# Side-chain changes in a nanobody against a DUF1311 domain

The surface covered by the nanobody was a largely helical face of a DUF1311 domain-containing protein from Alphaproteobacteria, where hydrophobic side chains lay among polar and acidic ones. All structures and binding outcomes described here were computational predictions rather than laboratory measurements.

Target sequence: MIRKILAAALVAAPLSATSVLADADLGKEDSCKYQGQVMSAVQQARLDRVPQAQVEDTIRATSPDWPANFSNAIPQLTAHVYQMKRRDLKQYDLGEVFEAQCLENWEQIQTMKKNLADN

Starting nanobody: QVQLQESGGGLVQPGGSLRLSCAASGTSISLSDIGWYRQAPGKERELVASIINFINKLYAESVEGRFTISRDNVKNTLYLQMNSLKPEDTAMYYCRDYDSGSWGQGTQVTVSS

Predicted starting complex, target first:
């Protein structure tokens, strides 16, 4: 659910709202790429033995290149990844899997997000 | 070879609860799009609930708020918690691993007075 936001800027930086909105209006391929990058960071945190409660703060502290709102998924992804078998964590690149599933399921995911927003 | 085995079905009165399990082997459900389907006599098999793209849970409108899908990545088992059961929920319930296309054998749920 990415909405266009009409920014009413009162200060010297109203021009930046258009650039932020352009980033927030990413297409399927860029959105899934960034989601995969977030998952990769969560996987790496677990491989590095970061305590589960500290994962979000640890990742945000690296000043990642993805748009900031993508970091909002870190808590849910962390809960899942920290319950996975360690064999799976060592065998699979979760970022690649997450990106591929995002691309495959894009229409279903967008429909589900719209239904949740309408509630 | 992916194998899925459902269990936990049975006879229950309206308003009751059941928890279905789907034990998977030959695949890691922590990585798979996976879900529950059901088929009532004389009807088409329909999606009940699924987990897609790792964390996204989808529910059929008829079960939303009453059923909860979850999985245990360590036990490699998918669950369906069914609360506030109605006679209309009577069906054979199937687990499906979307990545392989495999189905389990099903477990019967019957909701009757």
């Amino acid at each position: 659910m990415i909405r266009k936001i009409l920014a009413a800027a009162l200060v010297a930086a109203p021009l930046s709202a258009t650039s932020v909105l352009a980033d927030a209006d990413l297409g399927k391929e860029d959105s899934c790429k960034y989601q995969g990058q977030v998952m990769s960071a969560v996987q790496q945190a677990r491989l590095d033995r970061v305590p589960q409660a500290q994962v979000e703060d640890t990742i945000r502290a690296t000043s990642p290149d993805w748009p900031a709102n993508f970091s909002n998924a870190i808590p849910q992804l962390t809960a899942h990844v920290y319950q996975m078998k360690r064999r799976d964590l060592k065998q699979y690149d979760l970022g690649e899997v997450f990106e591929a599933q995002c691309l495959e399921n894009w229409e279903q995911i967008q429909t589900m997000k719209k239904n949740l927003a309408d509630n | 070879q992916v194998q899925l085995q459902e269990s936990g079905g049975g006879l229950v009165q309206p308003g009751g609860s059941l928890r279905l399990s789907c034990a998977a082997s030959g695949t890691s459900i922590s990585l798979s799009d996976i879900g529950w389907y059901r088929q009532a006599p004389g009807k088409e098999r329909e999606l009940v609930a699924s987990i897609i793209n790792f964390i996204n849970k989808l529910y059929a409108e008829s079960v939303e708020g009453r059923f909860t899908i979850s999985r245990d990545n360590v036990k490699n088992t998918l669950y369906l918690q069914m609360n506030s059961l109605k006679p209309e929920d009577t069906a054979m319930y199937y687990c499906r691993d979307y990545d392989s296309g495999s189905w389990g054998q099903g477990t019967q749920v019957t909701v009757s007075s």

Residues were numbered sequentially along each chain, without an antibody numbering scheme. The binder initially met the target through its CDR1 and CDR2 loops and through framework residues R71 and N73. Each candidate was made from, and compared with, the best design so far, called the reference. Every change was to the binder.

## D33N

In CDR1, D33 hydrogen-bonded to target N105 but lay near the like charge of target E104. Per the model, D33N probably boosted affinity. N33 only grazed target Q101 and N105, so the gain most likely came from relieving repulsion between the acids. This candidate became the reference.

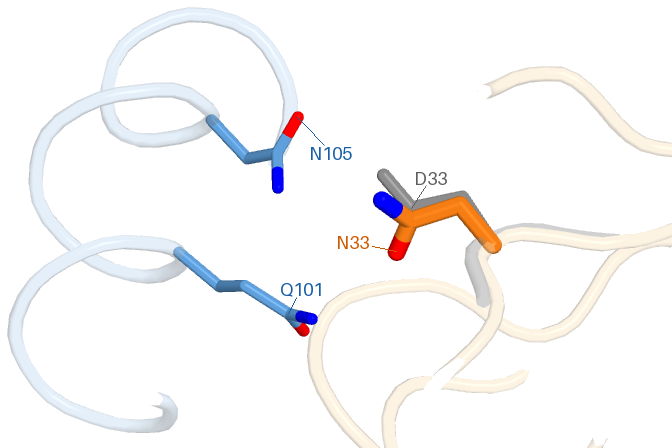
D33N beside target Q101 and N105, with the old binder laid onto the new pose, the old side chain gray, the new one orange and target residues blue. Each close-up shows one of several predicted models, with close polar atoms joined by dashes; the text goes by what most predictions agree on, which may be fewer bonds.

## S28R and D99I

S28, in CDR1, hydrogen-bonded to target D88, while D99, in CDR3, had no lasting contact with the target. The modeled complex suggested that S28R with D99I loosened binding. R28 formed a salt bridge with D88, and I99 made no consistent contact. These contacts did not explain the loss, and the pair was dropped.

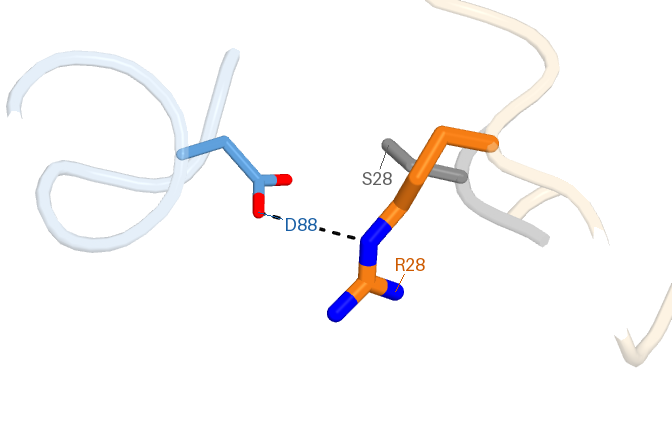
S28R beside target D88.

## L58I

L58, in CDR2, rested against target M112. L58I yielded a binder predicted to grip about as firmly as the reference. I58 touched target Q108 as well as M112, so the two hydrophobic isomers seemed interchangeable here. Leucine was retained.

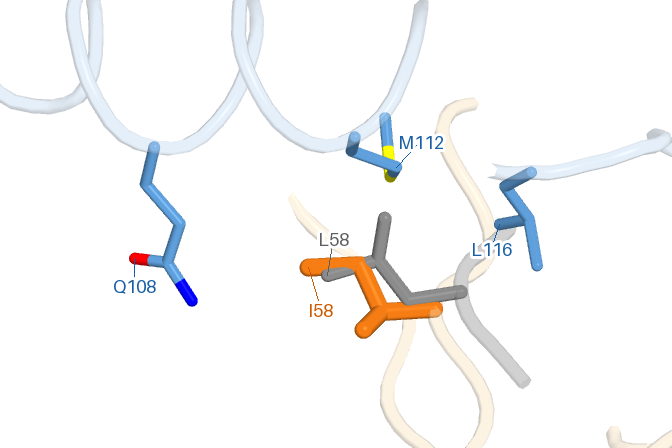
L58I with target Q108, M112 and L116.

## S30G

In CDR1, S30 lay against target M84 and hydrogen-bonded to target D88 and, through its backbone, to target H80. Following S30G, predicted binding was reduced. Only the backbone bond survived, suggesting that the small hydroxyl side chain had been doing useful work. Serine stayed.

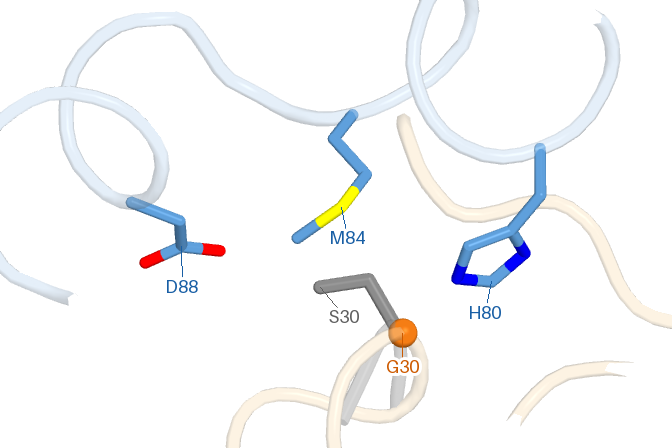
S30G with target H80, M84 and D88.

## I29V and F54I

I29, in CDR1, made no persistent target contact, whereas F54, in CDR2, nestled among target M39, H80, L94, V97, F98 and Q101. Together, I29V and F54I probably lowered affinity, according to the model. V29 stayed clear of the target, and I54 reached only M39, H80 and F98. The binder also shifted, losing the hydrogen bond from its N73 to H80. The thinner packing or the shift could have been responsible, and neither change was kept.

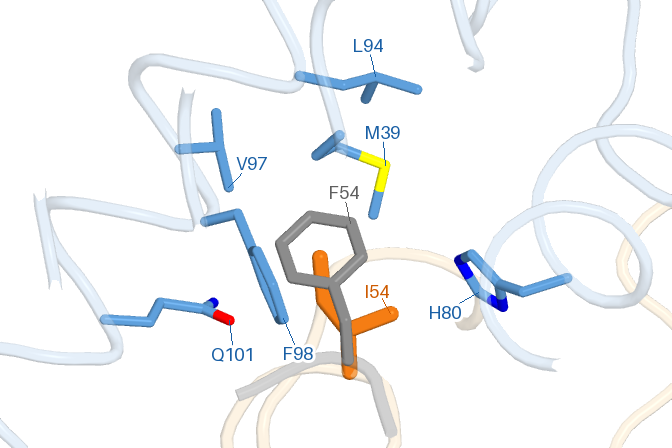
F54I among target M39, H80, L94, V97, F98 and Q101.

## S30Q and F54G

S30 contacted target H80, M84 and D88, and F54 occupied the largely hydrophobic pocket around target M39 and F98. The modeled complex suggested that S30Q with F54G loosened binding drastically. The binder could no longer be placed reliably, so no new contacts could be read. Emptying the pocket was a plausible cause, although the longer side chain at 30 might also have interfered. Both changes were discarded.

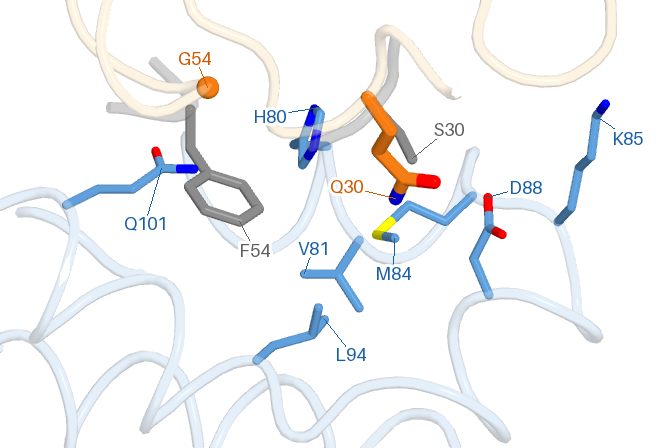
F54G and S30Q laid onto the earlier design's pose, with target H80, V81, M84, K85, D88, L94 and Q101.

## N33Q and N53I

N33 only brushed target Q101 and N105. N53, in CDR2, lay against target F98 and Q101 and hydrogen-bonded to the backbone of target C102. N33Q with N53I yielded a binder expected to grip more firmly.

The longer Q33 leaned on Q101 and hydrogen-bonded to target E104 and N105. I53 contacted F98, Q101, C102, N105 and target I109, and its backbone bonded to Q101. In the shifted pose, binder L31 gained target D88 and L94, and binder I55 gained target H80, while F54 lost Q101 and N73 lost target H80 and Q83. Greater polar reach and broader packing could both have helped. The pair was carried forward in the new reference.

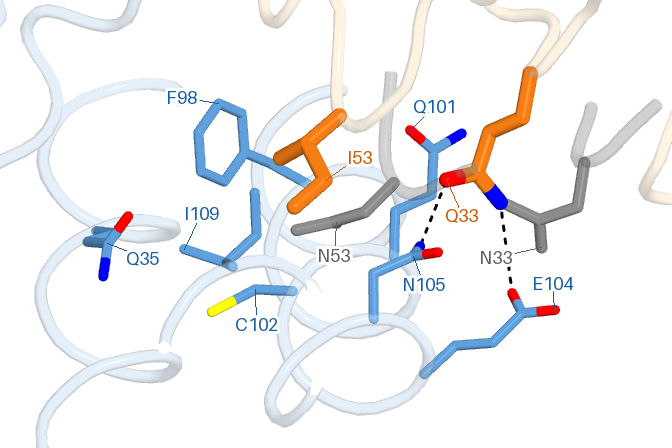
N53I and N33Q with target Q35, F98, Q101, C102, E104, N105 and I109.

## S28R and I53N

S28 hydrogen-bonded to target D88, and I53 lay along target F98, Q101, C102, N105 and I109. Following S28R and I53N, computed binding was reduced. R28 made a salt bridge with D88 but approached the positive target R87. N53 regained the bond to the C102 backbone and lost N105. As the pose moved, binder S30 and L31 let go of D88, and L31 of target L94. Arginine may have unsettled CDR1, but the reversal at 53 confounded that reading. The reference stood.

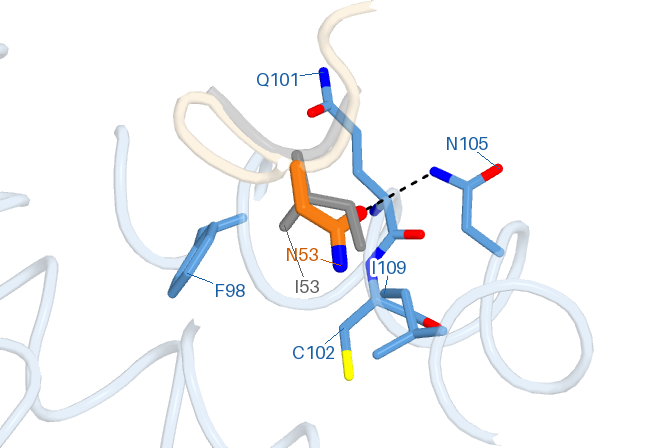
I53N with target F98, Q101, C102, N105 and I109.

## I29V

I29 had no regular partner on the target. Per the model, I29V alone probably left affinity about the same. V29 likewise made no lasting contact, and binder L31 lost target L94 at no evident cost. Position 29 appeared tolerant of this small trim, which was not adopted.

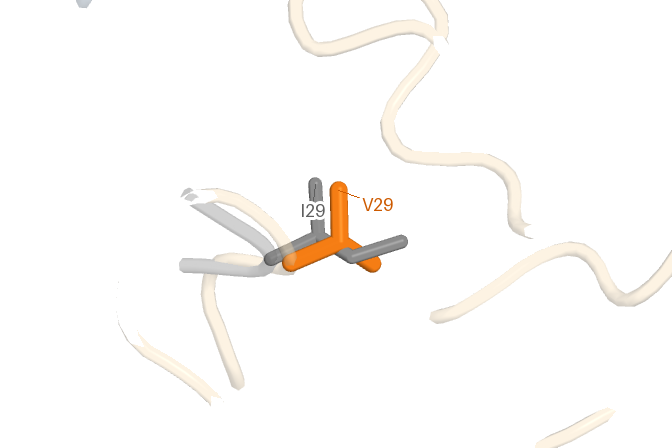
I29V, with no target residue close enough to be drawn.

## I53Q

I53 touched target F98, Q101, C102, N105 and I109, with a backbone bond to Q101. The modeled complex suggested that I53Q tightened binding. Q53 kept the packing except at N105 and, in place of the old bond, hydrogen-bonded to target Q35 and the F98 backbone. The pose adjusted, and binder F54 recovered Q101. Glutamine probably suited the site because its methylene groups could pack while its amide reached polar partners. This candidate became the reference.

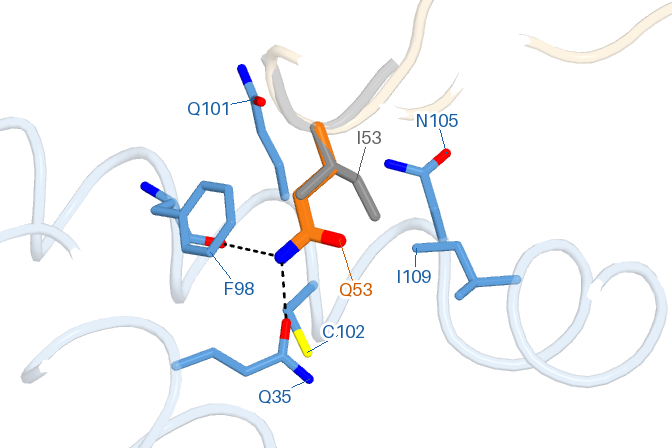
I53Q with target Q35, F98, Q101, C102, N105 and I109.

## I52S

I52, in CDR2, pressed against target N105 and I109. I52S yielded a binder predicted to grip far less firmly. S52 only skimmed target Q101 and N105. Binder Q53 also lost its bond to the target F98 backbone, F54 lost Q101, and L31 lost target D88. Isoleucine's bulk had probably both covered the target and braced the neighboring loop residues, and it was retained.

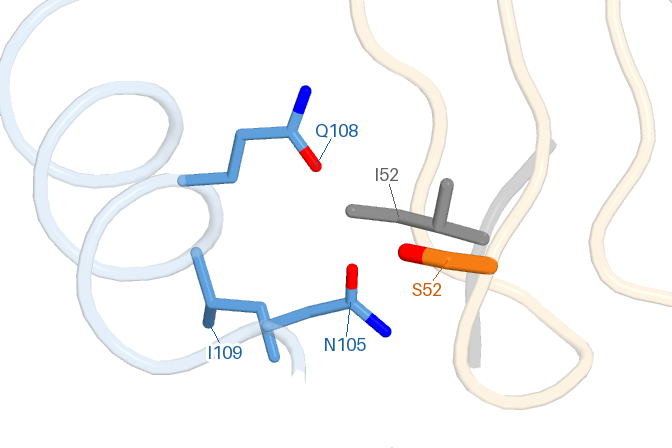
I52S with target N105, Q108 and I109.

## S28K and F54H

S28 hydrogen-bonded to target D88, and F54 sat among target M39, H80, L94, V97, F98 and Q101. Following S28K and F54H, modeled binding was greatly reduced. K28 formed a salt bridge with D88 and touched target Y92, but neared target R87. H54 hydrogen-bonded to Q101 and lost L94. Binder S30 and L31 lost D88, and L31 also lost V97. A polar ring in a hydrophobic pocket, a disturbed CDR1, or both could have caused the decline. Neither change was kept.

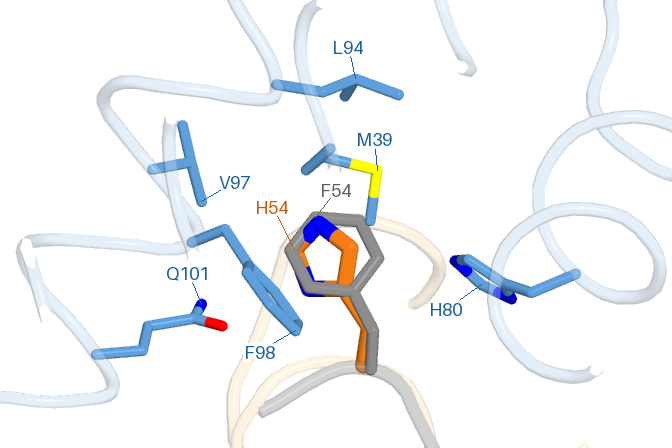
F54H among target M39, H80, L94, V97, F98 and Q101.

## S30G and L31W

S30 engaged target H80, M84 and D88. Its neighbor L31 lay against target M84, D88, Y92, L94 and V97, with a backbone bond to target Q101. Per the model, S30G with L31W probably lowered affinity sharply. G30 kept only its backbone bond, and W31 lost V97 and Q101. The pose shifted, breaking the bond from binder Q33 to target E104. S30G had already been unfavorable in an earlier reference, and the bulky indole may have added to the cost. The pair was rejected.

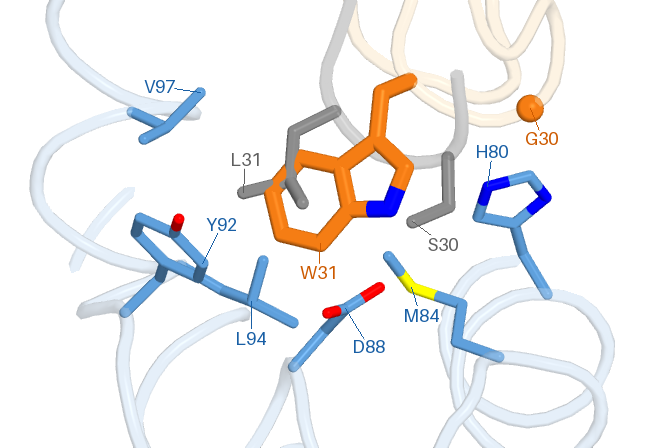
L31W and S30G with target H80, M84, D88, Y92, L94 and V97.

## Q33T and I52L

Q33 rested on target Q101 and hydrogen-bonded to target E104 and N105, while I52 contacted N105 and target I109. The modeled complex suggested that Q33T with I52L loosened binding substantially. T33 made only glancing contact with Q101 and N105, L52 retained just I109, and binder L31 lost target D88 and V97. Threonine was probably too short for the hydrogen bonds, and leucine's different branching may have fitted less well. The reference was unchanged.

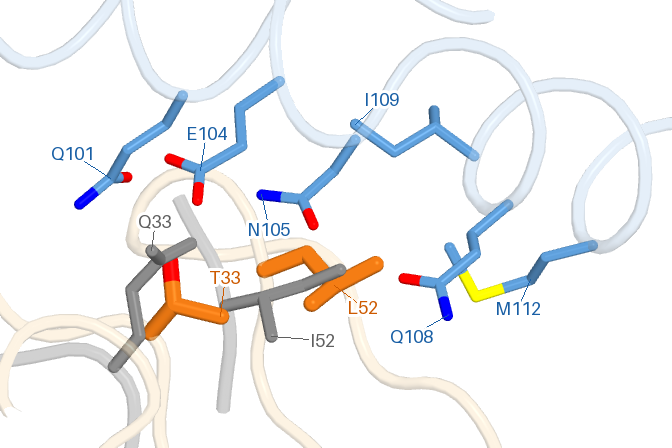
I52L and Q33T with target Q101, E104, N105, Q108, I109 and M112.

## Q33R and D99V

Q33 contacted target Q101, E104 and N105, and binder D99 now lay near the like charge of E104. Q33R with D99V yielded a binder expected to grip much less firmly. R33 hydrogen-bonded to N105 and target Q108 without pairing with E104, and V99 had no stable contact. Binder S30 and L31 lost target D88, and L31 lost target V97. Arginine may have been too long for the site, though the effect of D99V could not be separated. Both changes were dropped.

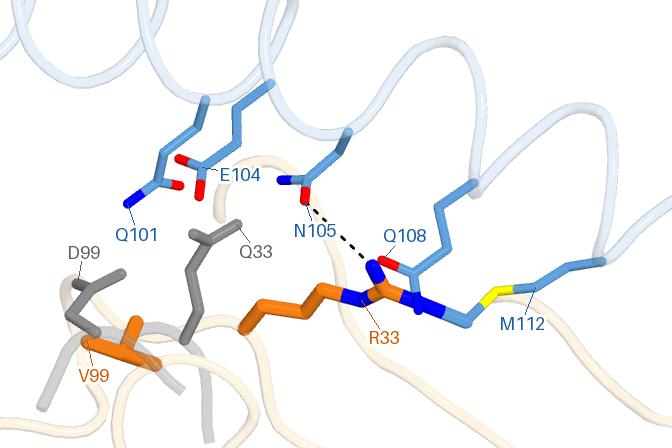
Q33R and D99V with target Q101, E104, N105, Q108 and M112.

## L58D

L58 lay against target Q108 and M112. Following L58D, predicted binding was essentially unaltered. D58 kept only M112, which binder I52 now also touched, and binder L31 lost target D88. Tolerance of an acid suggested that position 58 was peripheral. The change was not carried forward.

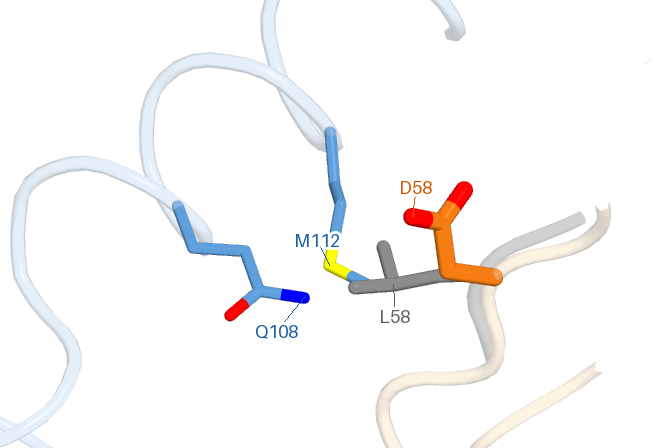
L58D with target Q108 and M112.

## I55R

I55, in CDR2, sat against target Q76, L77 and H80. According to the model, I55R probably lowered affinity by a wide margin. R55 kept L77 and reached target F98, but left Q76 and H80 and found no salt bridge. Binder L31 again lost target D88 and V97. An unpaired charge beside hydrophobic residues was a likely penalty, and isoleucine stayed.

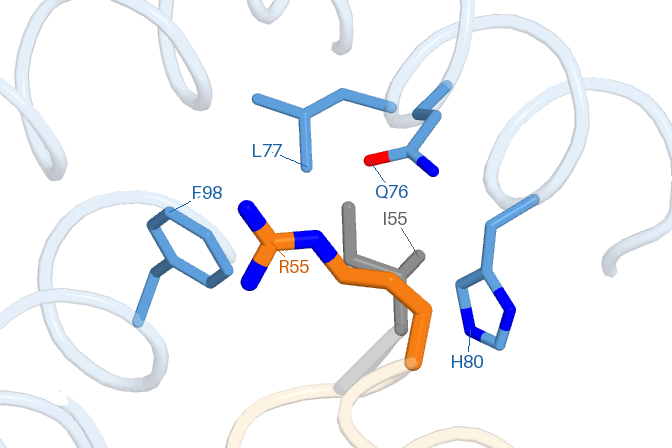
I55R with target Q76, L77, H80 and F98.

## F54I

F54 contacted target M39, H80, L94, V97, F98 and Q101. The modeled complex suggested that F54I alone did not appreciably change binding. I54 touched M39, H80 and F98 and made a backbone bond to Q101. Binder L31 lost target D88 and V97, so those losses alone probably did not explain earlier declines. An aliphatic side chain evidently sufficed here, and the earlier loss with I29V may have reflected that pairing or the different residues then at 33 and 53. Phenylalanine was retained.

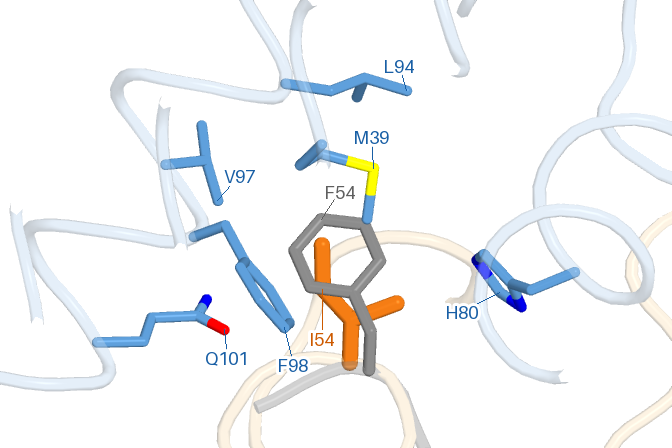
F54I with target M39, H80, L94, V97, F98 and Q101.

## L58I

L58 touched target Q108 and M112 in this reference. L58I yielded a binder predicted to grip just about as firmly. I58 contacted only Q108, again suggesting that little depended on this position, and leucine remained.

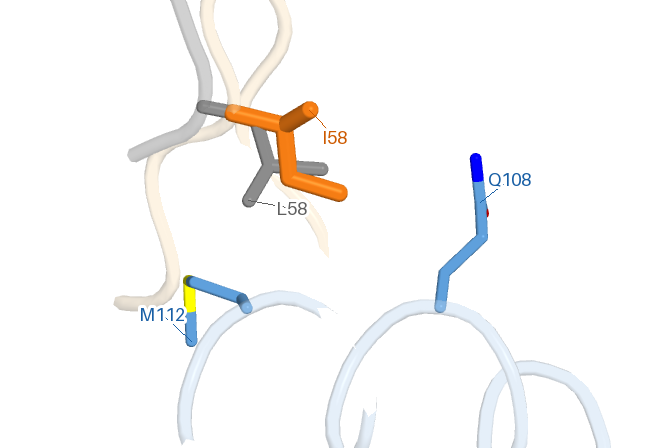
L58I beside target Q108 and M112.

## The best design and the preferences of the target

The best design was the one produced by I53Q. It differed from the start by D33Q and N53Q, had a confidently modeled interface and was predicted to bind far better.

Final nanobody: QVQLQESGGGLVQPGGSLRLSCAASGTSISLSQIGWYRQAPGKERELVASIIQFINKLYAESVEGRFTISRDNVKNTLYLQMNSLKPEDTAMYYCRDYDSGSWGQGTQVTVSS

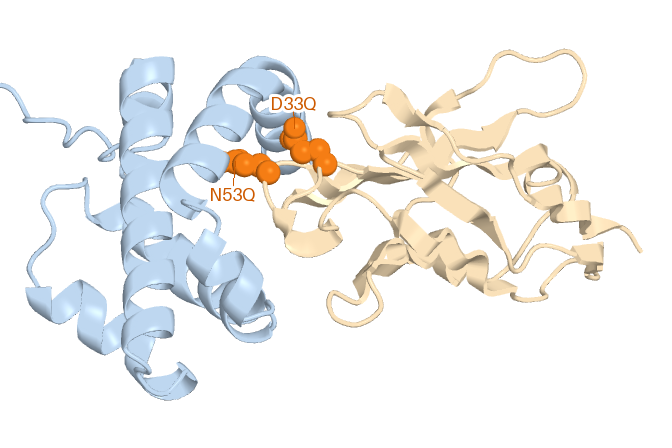
The whole final complex, with the target pale blue, the binder pale orange and side chains that differ from the start as orange spheres.

The predictions favored a hydrophobic CDR2 core supported by neutral polar side chains. Binder I52 against target N105 and I109, and I55 against target Q76, L77 and H80, had the clearest support, since a single change at either was very costly. Position 54 appeared to need a sizable hydrophobic group by target M39, H80 and F98, with phenylalanine or, in the final setting, isoleucine serving. Glutamine was favored at 53, where it reached target Q35 and the F98 backbone. Position 33 favored a neutral amide facing target E104 and N105, with glutamine long enough to bond to both. In the rest of CDR1, the best design kept serines at 28 and 30 beside target D88 and leucine at 31 against target M84 and Y92.

The predictions argued against aspartate at 33, glycine at 30, serine at 52 and arginine at 55. Basic residues at 28 or 33, tryptophan at 31, threonine at 33, leucine at 52, and glycine or histidine at 54 appeared only in unfavorable pairs, so the case against each was weaker. Positions 29 and 58 tolerated the substitutions tried but offered no predicted gain.